# Recognition of a Hydrolase-Family Surface by a Small β-Rich Binder

The target is a carbon-nitrogen hydrolase family protein from Xanthomonas; the sequence shown may be one domain of it.

Target: MKLTAAQILSTPGQIEENISKHLDVIRLAASRGADVLVFPELSLTGYEPGLAQALAVHPADQRFDQFQLASDRHGMPIAVGAPTKGAKGTEISMLCFQPGLERTSYSKQQLHPDEFPFFTAGTEQLVLRHADQLLAPAICYESLQASHAEQAAASGAGVYLASVAKSERGMTSAYSHYPTIAKTHSDTPRIS

Starting binder, a 63-residue minibinder: MKNPKFVVVIDFKSGIPLELRGWIDDEDEAKVRILKSIGNTENVKIKAVLFDPDSYIVEIELQ

Computed backbone of the complex, before any changes:
């Protein structure tokens, strides 16, 4: 399986401009035979908590039709970061476009305390499928919480995909935790 | 202050995290970072493909 992660420089708050940047990268990834394409946390808007409520989108927004068409055309699941309108407030989400399926979203379940003034938590885990692989998304802070990874593994995920927006120092701290999480949930047969 | 953006892959089958150091939202210049797999490199191939000064993709082949 060729998992492809995109890195783009989002223009803060400029959804239409950022859609164009996403589409350029989608074309590149598809031309290279990507099986799954993942964009960074809040890639449609940039990480702008103060703008998120005003910028929040719905997954059914017609501006995203081209993402679904690309997913269908190339047989490639695509995950795009966006603030979304939830029942209780604005959520930090991955918009998920899967071949031949209705588009869905995954919303960050475990918020960082700094995010509480701007966002509300999602309630459900999502599993993406490509061939024989099951992939569970994770967004930033929650990827450091063992309980989140435990639920993903219990749902049958073989791959855990964490999309983060952290400083260099914050990522150094996070790297001390990811090896423990990975070993706790490994299905690899023991070598005796 | 802008935070760098990353994608972290944890392959539960191998039990080893793979980190893709992404674009730093740094207005001074665009930077591309490719981190080596922290685990079993025999099962994983990583390649960056530059698209323009501000964008790239990182390809990870899982076995």
């Amino acid at each position: 399986m060729k998992l492809t992660a995109a890195q783009i420089l989002s223009t803060p708050g400029q959804i239409e401009e950022n859609i164009s940047k996403h589409l350029d990268v989608i074309r590149l990834a598809a031309s290279r035979g990507a099986d799954v394409l993942v964009f960074p946390e809040l890639s449609l808007t940039g990480y702008e908590p103060g703008l998120a409520q005003a910028l929040a989108v719905h997954p059914a927004d017609q501006r995203f039709d081209q993402f679904q068409l690309a997913s269908d055309r190339h047989g490639m699941p695509i995950a795009v970061g966006a603030p979304t309108k939830g029942a209780k407030g604005t959520e930090i989400s991955m918009l998920c476009f899967q071949p031949g399926l209705e588009r869905t979203s995954y919303s960050k379940q475990q918020l960082h305390p700094d995010e509480f003034p701007f966002f509300t938590a999602g309630t459900e885990q999502l599993v993406l499928r490509h061939a024989d692989q099951l992939l569970a998304p994770a967004i930033c802070y929650e990827s450091l919480q063992a309980s989140h990874a435990e639920q993903a593994a219990a749902s049958g995920a073989g791959v855990y995909l964490a999309s983060v927006a952290k400083s260099e120092r914050g990522m150094t701290s996070a790297y001390s935790h990811y090896p423990t999480i990975a070993k706790t949930h490994s299905d690899t047969p023991r070598i005796s | 202050m802008k935070n760098p953006k990353f994608v972290v892959v944890i392959d539960f089958k191998s039990g080893i995290p793979l980190e893709l150091r992404g674009w730093i939202d740094d207005e001074d210049e665009a930077k591309v970072r490719i981190l080596k797999s922290i685990g079993n490199t025999e099962n994983v191939k990583i390649k960056a493909v530059l698209f323009d000064p501000d964008s790239y993709i990182v390809e990870i082949e899982l076995q």

The binder lies against two target strands. Its strand 1 pairs with target residues 160–164 through backbone hydrogen bonds at F6, V8 and I10, while its strand 5 pairs with target residues 1–7 from Y56 to L62. Side chains fill in around this frame: I57 meets the target's T4, A6 and L28, E59 forms salt bridges with its K2 and R32, and F12 sits against its A153, G158, Y160 and H185.

Structures and binding effects alike are a prediction model's reasonable guesses, not laboratory measurements. Each variant below is compared with the template, the best design so far.

## 1. F6→N and D54→E

This variant joins F6→N in strand 1 to D54→E in the loop before strand 5. It is expected to hurt binding, and the template stays. F6 touches the target's M171, and D54 contacts its L9. No reliable placement emerges for the variant, so its new contacts cannot be read. Losing the large nonpolar ring beside M171 may contribute.

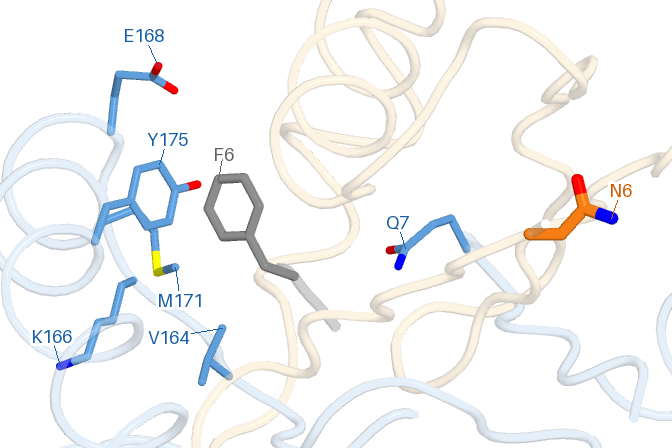
F6→N, laid onto the earlier pose, near the target's Q7, V164, K166, E168, M171 and Y175; old side chain gray, new one orange, target residues blue. The close-ups each come from a single predicted structure, whose polar contacts are dashed; the text goes by what most predictions agree on, which may be fewer bonds.

## 2. V9→F and F12→L

Here V9→F enlarges a strand 1 side chain, and F12→L replaces an aromatic ring in the following loop. The pair is computed to be unfavorable, so the template is retained. V9 touches the target's L3 and L161; F12 rests on A153, G158, Y160 and H185. The variant's pose is too uncertain to compare. One possible reason is the loss of F12's aromatic ring beside Y160.

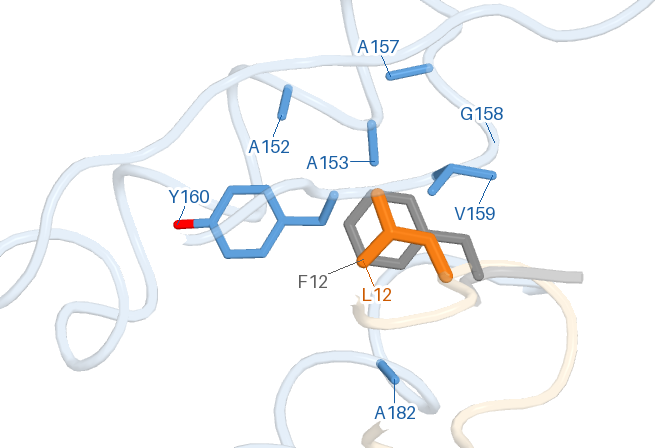
F12→L near the target's A152, A153, A157, G158, V159, Y160 and A182.

## 3. F6→E, R21→Q and R33→K

Three substitutions come together: F6→E in strand 1, R21→Q in strand 2 and R33→K in strand 3. The expected effect is neutral, and the template is unchanged. F6 gives up M171 and its backbone bond to V164, and R21 its salt bridge with the target's E168; R33 has no steady contact before or after. In a shifted pose, binder K36 reaches Y175 and I38 reaches P179, gains that may offset the losses.

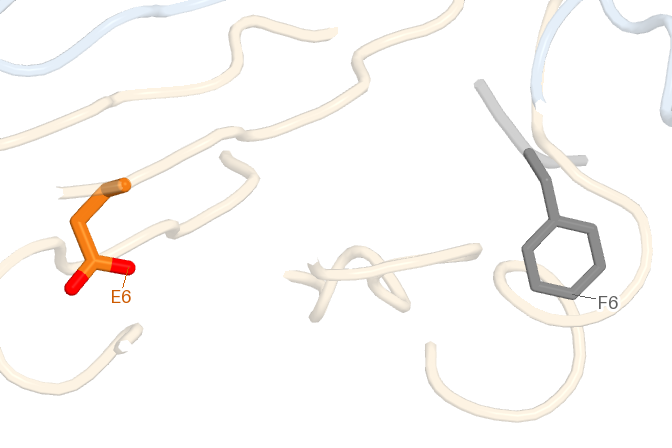
F6→E, with the old binder laid onto the new pose; no target residue is close enough to be drawn.

## 4. K5→I, E42→D and F51→E

This variant combines K5→I in strand 1, E42→D in a loop and F51→E in strand 4. It is expected to help, and all three substitutions enter the template. K5 leaves the target's P40 and A165, and I5 packs against Q7 instead. E51 keeps F51's contact with L28 but brings a like charge near D24, while residue 42 touches nothing steadily. The pose shifts, and these contacts do not explain the gain.

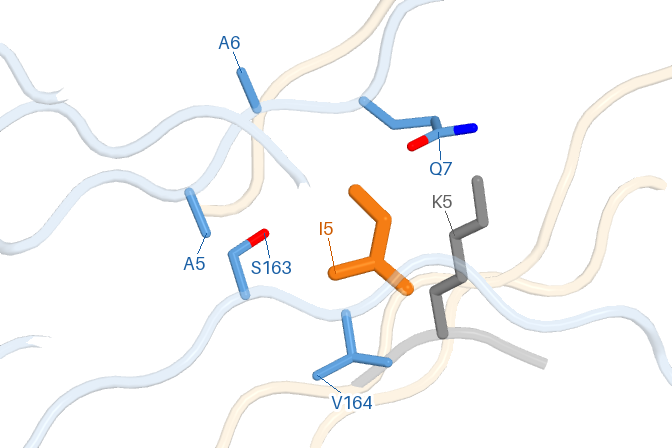
K5→I, with the old binder laid onto the new pose, near the target's A5, A6, Q7, S163 and V164.

## 5. F6→A, V49→G and L62→K

F6→A and V49→G trim side chains in strands 1 and 4, while L62→K places a charge near the end of strand 5. Together they are expected to hurt badly; the template stands. F6 covers the target's K166 and M171, V49 touches L28 and R32, and L62 packs on L3 and V159. No dependable pose replaces these contacts. The combined loss of nonpolar surface is a likely contributor.

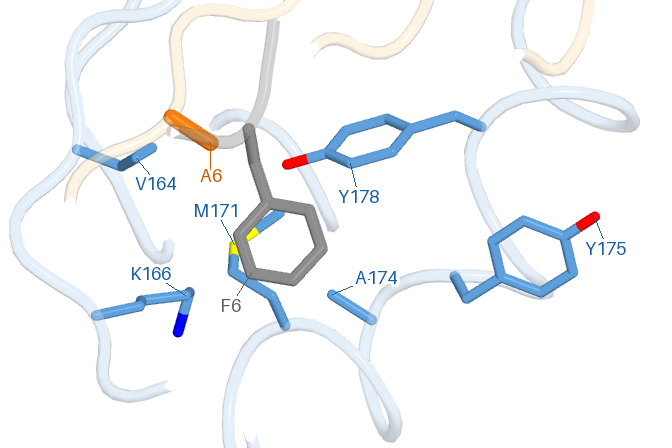
F6→A near the target's V164, K166, M171, A174, Y175 and Y178.

## 6. F6→E and V7→I

F6→E returns, now beside V7→I in strand 1. The pair is computed to be strongly favorable, and both substitutions join the template. E6 drops F6's side-chain contacts with K166 and M171 but keeps the backbone bond to V164. I7 still packs on the target's A5. Elsewhere, N3 gains Q7 and I5 gains S163, while D54 loses its backbone bond to L9. The larger nonpolar side chain at position 7 may help, but the two effects are not separated.

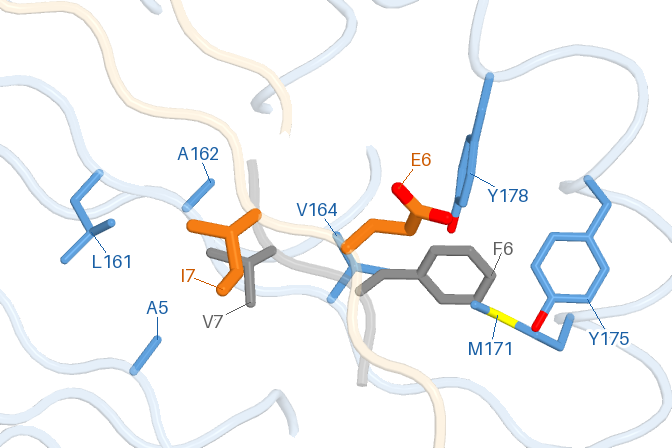
F6→E and V7→I near the target's A5, L161, A162, V164, M171, Y175 and Y178.

## 7. D54→E and L62→Q

D54→E lengthens an acidic loop side chain, and L62→Q makes a strand 5 residue polar. This variant is expected to hurt severely, leaving the template in place. E54 still packs on the target's L9. L62, however, gives up its backbone bond to M1 and its packing on L3 and V159; Q62 only grazes M1. Glutamine's polarity probably suits that nonpolar contact poorly.

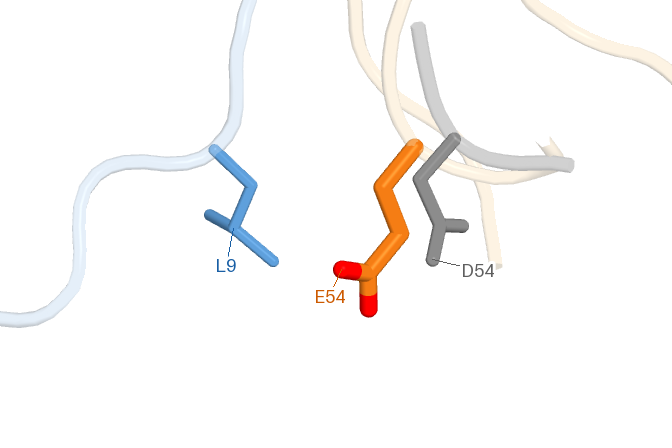
D54→E near the target's L9.

## 8. E6→K, V9→Y and K36→Y

E6→K reverses a charge in strand 1, V9→Y adds an aromatic ring there, and K36→Y does so in strand 3. The combination is computed to be highly unfavorable, and the template remains. E6 holds a backbone bond to V164, V9 lightly touches four target residues, and K36 has no steady contact. The new pose is unclear. Lysine's positive charge near the target's K166 may contribute.

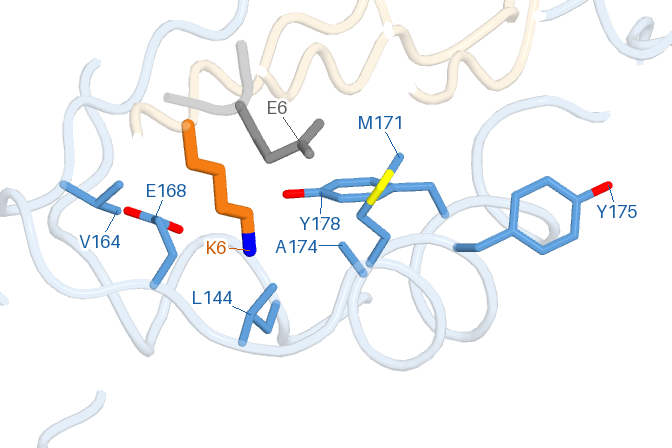
E6→K near the target's L144, V164, E168, M171, A174, Y175 and Y178.

## 9. I57→R and L62→F

Both substitutions fall in strand 5: I57→R introduces a charge, and L62→F an aromatic ring. A large loss of binding is expected, so neither is carried forward. I57 packs among the target's T4, A6, L28 and A29, and L62 against L3 and V159. The variant has no trustworthy pose. A charged arginine is probably a poor match for I57's largely nonpolar surroundings.

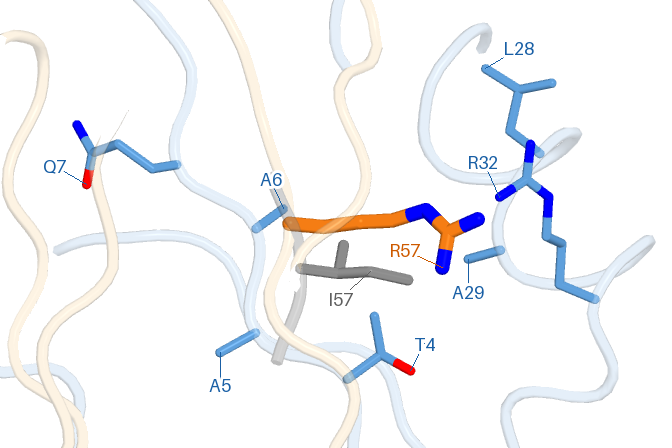
I57→R near the target's T4, A5, A6, Q7, L28, A29 and R32.

## 10. S14→K and I38→E

S14→K adds a positive charge in the loop after strand 1, and I38→E a negative one in strand 3. The variant is expected to help, and both substitutions enter the template. K14 lightly touches the target's S186, and E38 gains P179, where S14 and I38 had no steady contact. N3 also gains a hydrogen bond to the backbone of I8, I10 reaches A182, and E19 reaches Y175. These added contacts may account for the gain, though neither substitution is isolated.

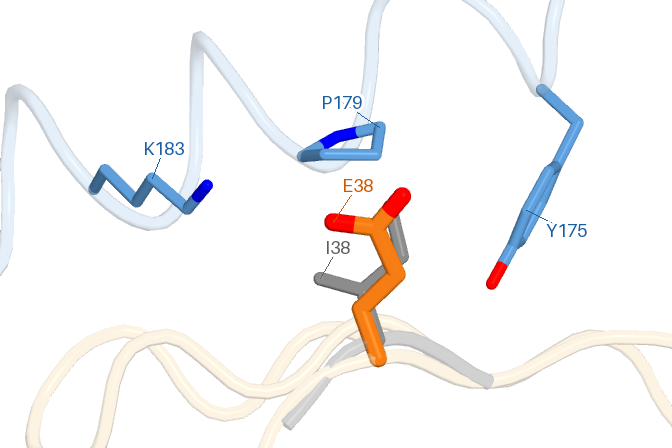
I38→E, with the old binder laid onto the new pose, near the target's Y175, P179 and K183.

## 11. R21→E and Y56→F

R21→E reverses a charge in strand 2; Y56→F removes a hydroxyl in strand 5 but keeps the ring. Little change is expected, and the template is kept. E21 gains a salt bridge with the target's K166, while F56 preserves both the packing and the backbone bond at Q7. N3 loses its bond to I8. The retained ring may explain why Y56→F is tolerated.

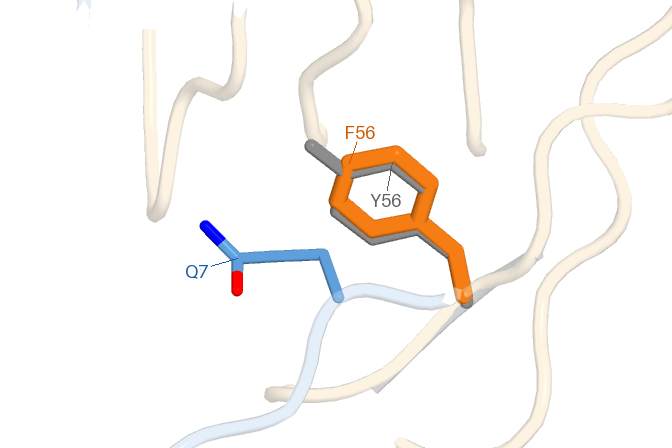
Y56→F near the target's Q7.

## 12. V8→A and R21→N

V8→A shortens a strand 1 side chain, and R21→N removes a charge in strand 2. The pair is computed to be neutral, leaving the template as it is. A8 keeps the backbone bond to A162 but exchanges Y178 for Y175. Residue 21 has no steady contact either way, and K36 loses Y175. The preserved backbone bond may help position 8 tolerate a smaller side chain.

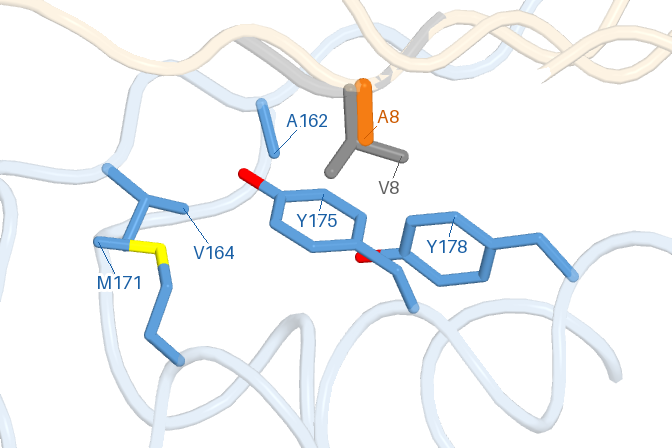
V8→A near the target's A162, V164, M171, Y175 and Y178.

## 13. D11→E and Y56→L

D11→E extends an acidic side chain in strand 1, and Y56→L replaces the strand 5 ring with an aliphatic group. The variant is expected to hurt greatly, and the template holds. E11 still only brushes the target, and L56 keeps both contacts with Q7. The pose shifts: N3, P4 and I5 lose contacts, while D54 regains its bond to L9. Loss of aromaticity at position 56 is a plausible factor, since Y56→F sits in a neutral variant.

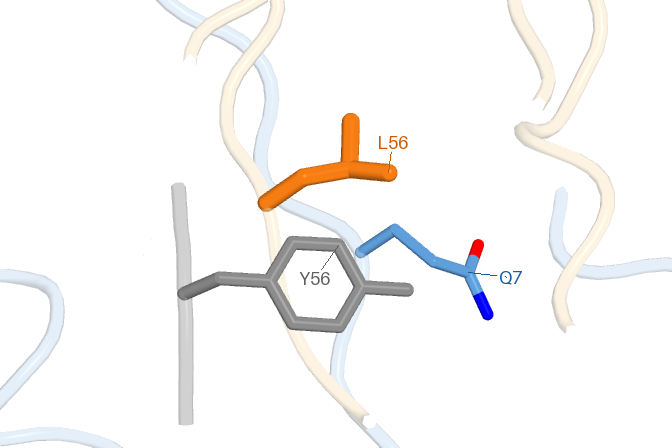
Y56→L near the target's Q7.

## 14. V8→G, E38→D and E59→L

V8→G removes a strand 1 side chain, E38→D shortens an acid in strand 3, and E59→L removes a charge from strand 5. Together they are computed to be very unfavorable, and the template survives. G8 keeps its backbone bond but loses Y178; D38 loses P179. L59 packs on T4, R32 and A34, but the salt bridges with the target's K2 and R32 disappear. Losing that charge pairing is a likely contributor.

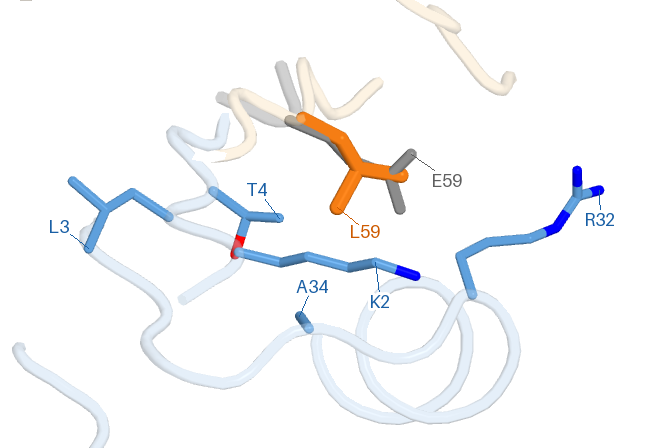
E59→L near the target's K2, L3, T4, R32 and A34.

## 15. E6→S and I57→V

E6→S removes a charge in strand 1, and I57→V trims a nonpolar side chain in strand 5. The expected effect is negligible, so the template is unchanged. S6 keeps the backbone bond to V164 but loses M171. V57 holds T4, A6 and L28, releasing only A29. Valine's nonpolar character may be enough at position 57.

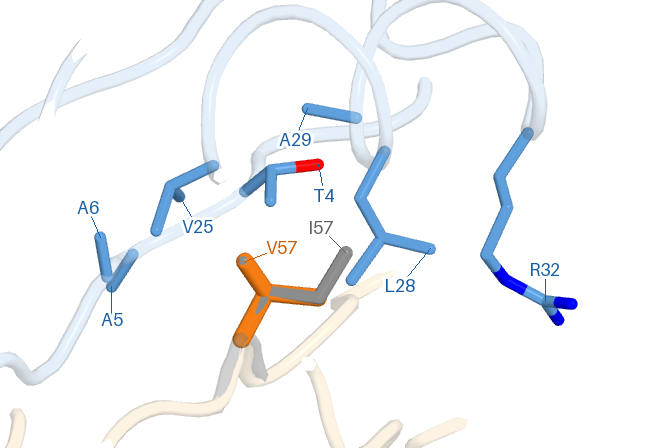
I57→V near the target's T4, A5, A6, V25, L28, A29 and R32.

## The resulting design

The best design overall is the variant with S14→K and I38→E, which also carries K5→I, F6→E, V7→I, E42→D and F51→E. It is predicted to bind far better than the start, in a confidently modelled pose.

Final binder: MKNPIEIVVIDFKKGIPLELRGWIDDEDEAKVRILKSEGNTDNVKIKAVLEDPDSYIVEIELQ

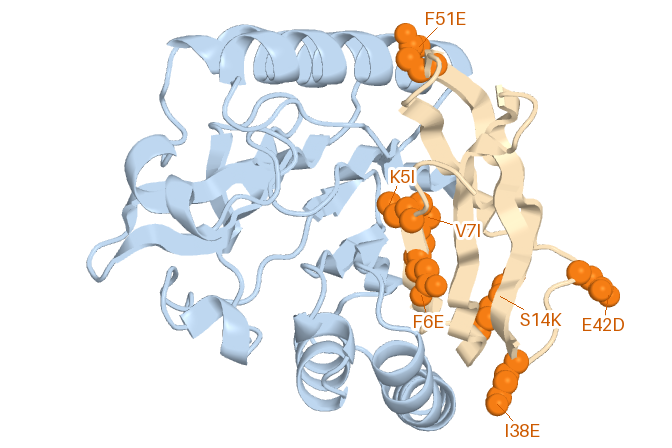
The whole final complex, target pale blue and binder pale orange, with side chains that differ from the start as orange spheres.

## What this target wants from a binder

The predictions favor a binder that keeps both strand pairings: strand 1 along target residues 160–164, and strand 5 along 1–7. In strand 5, position 57 calls for an aliphatic side chain; valine appears acceptable, while arginine occurs in a strongly unfavorable variant. Leucine is the safest choice at 62, as lysine, glutamine and phenylalanine all appear only in losing combinations. An aromatic ring seems preferable at 56, and an acid at 59, facing the target's K2 and R32.

In strand 1, isoleucine at 5 and 7 belongs to favorable combinations. Position 6 accepts glutamate or serine, but lysine there is a risk. Position 8 tolerates alanine, whereas glycine occurs in a losing group. Valine at 9 and phenylalanine at 12 are best kept, though their replacements were never tested alone. Glutamate at 38 is favored near P179. Position 21 is permissive, even when it gains a salt bridge.

Best avoided are charges in the nonpolar pocket around 57 and D54→E, which appears in two losing variants but is never isolated. Because most substitutions arrive together, these preferences are guides to the next design, not settled rules.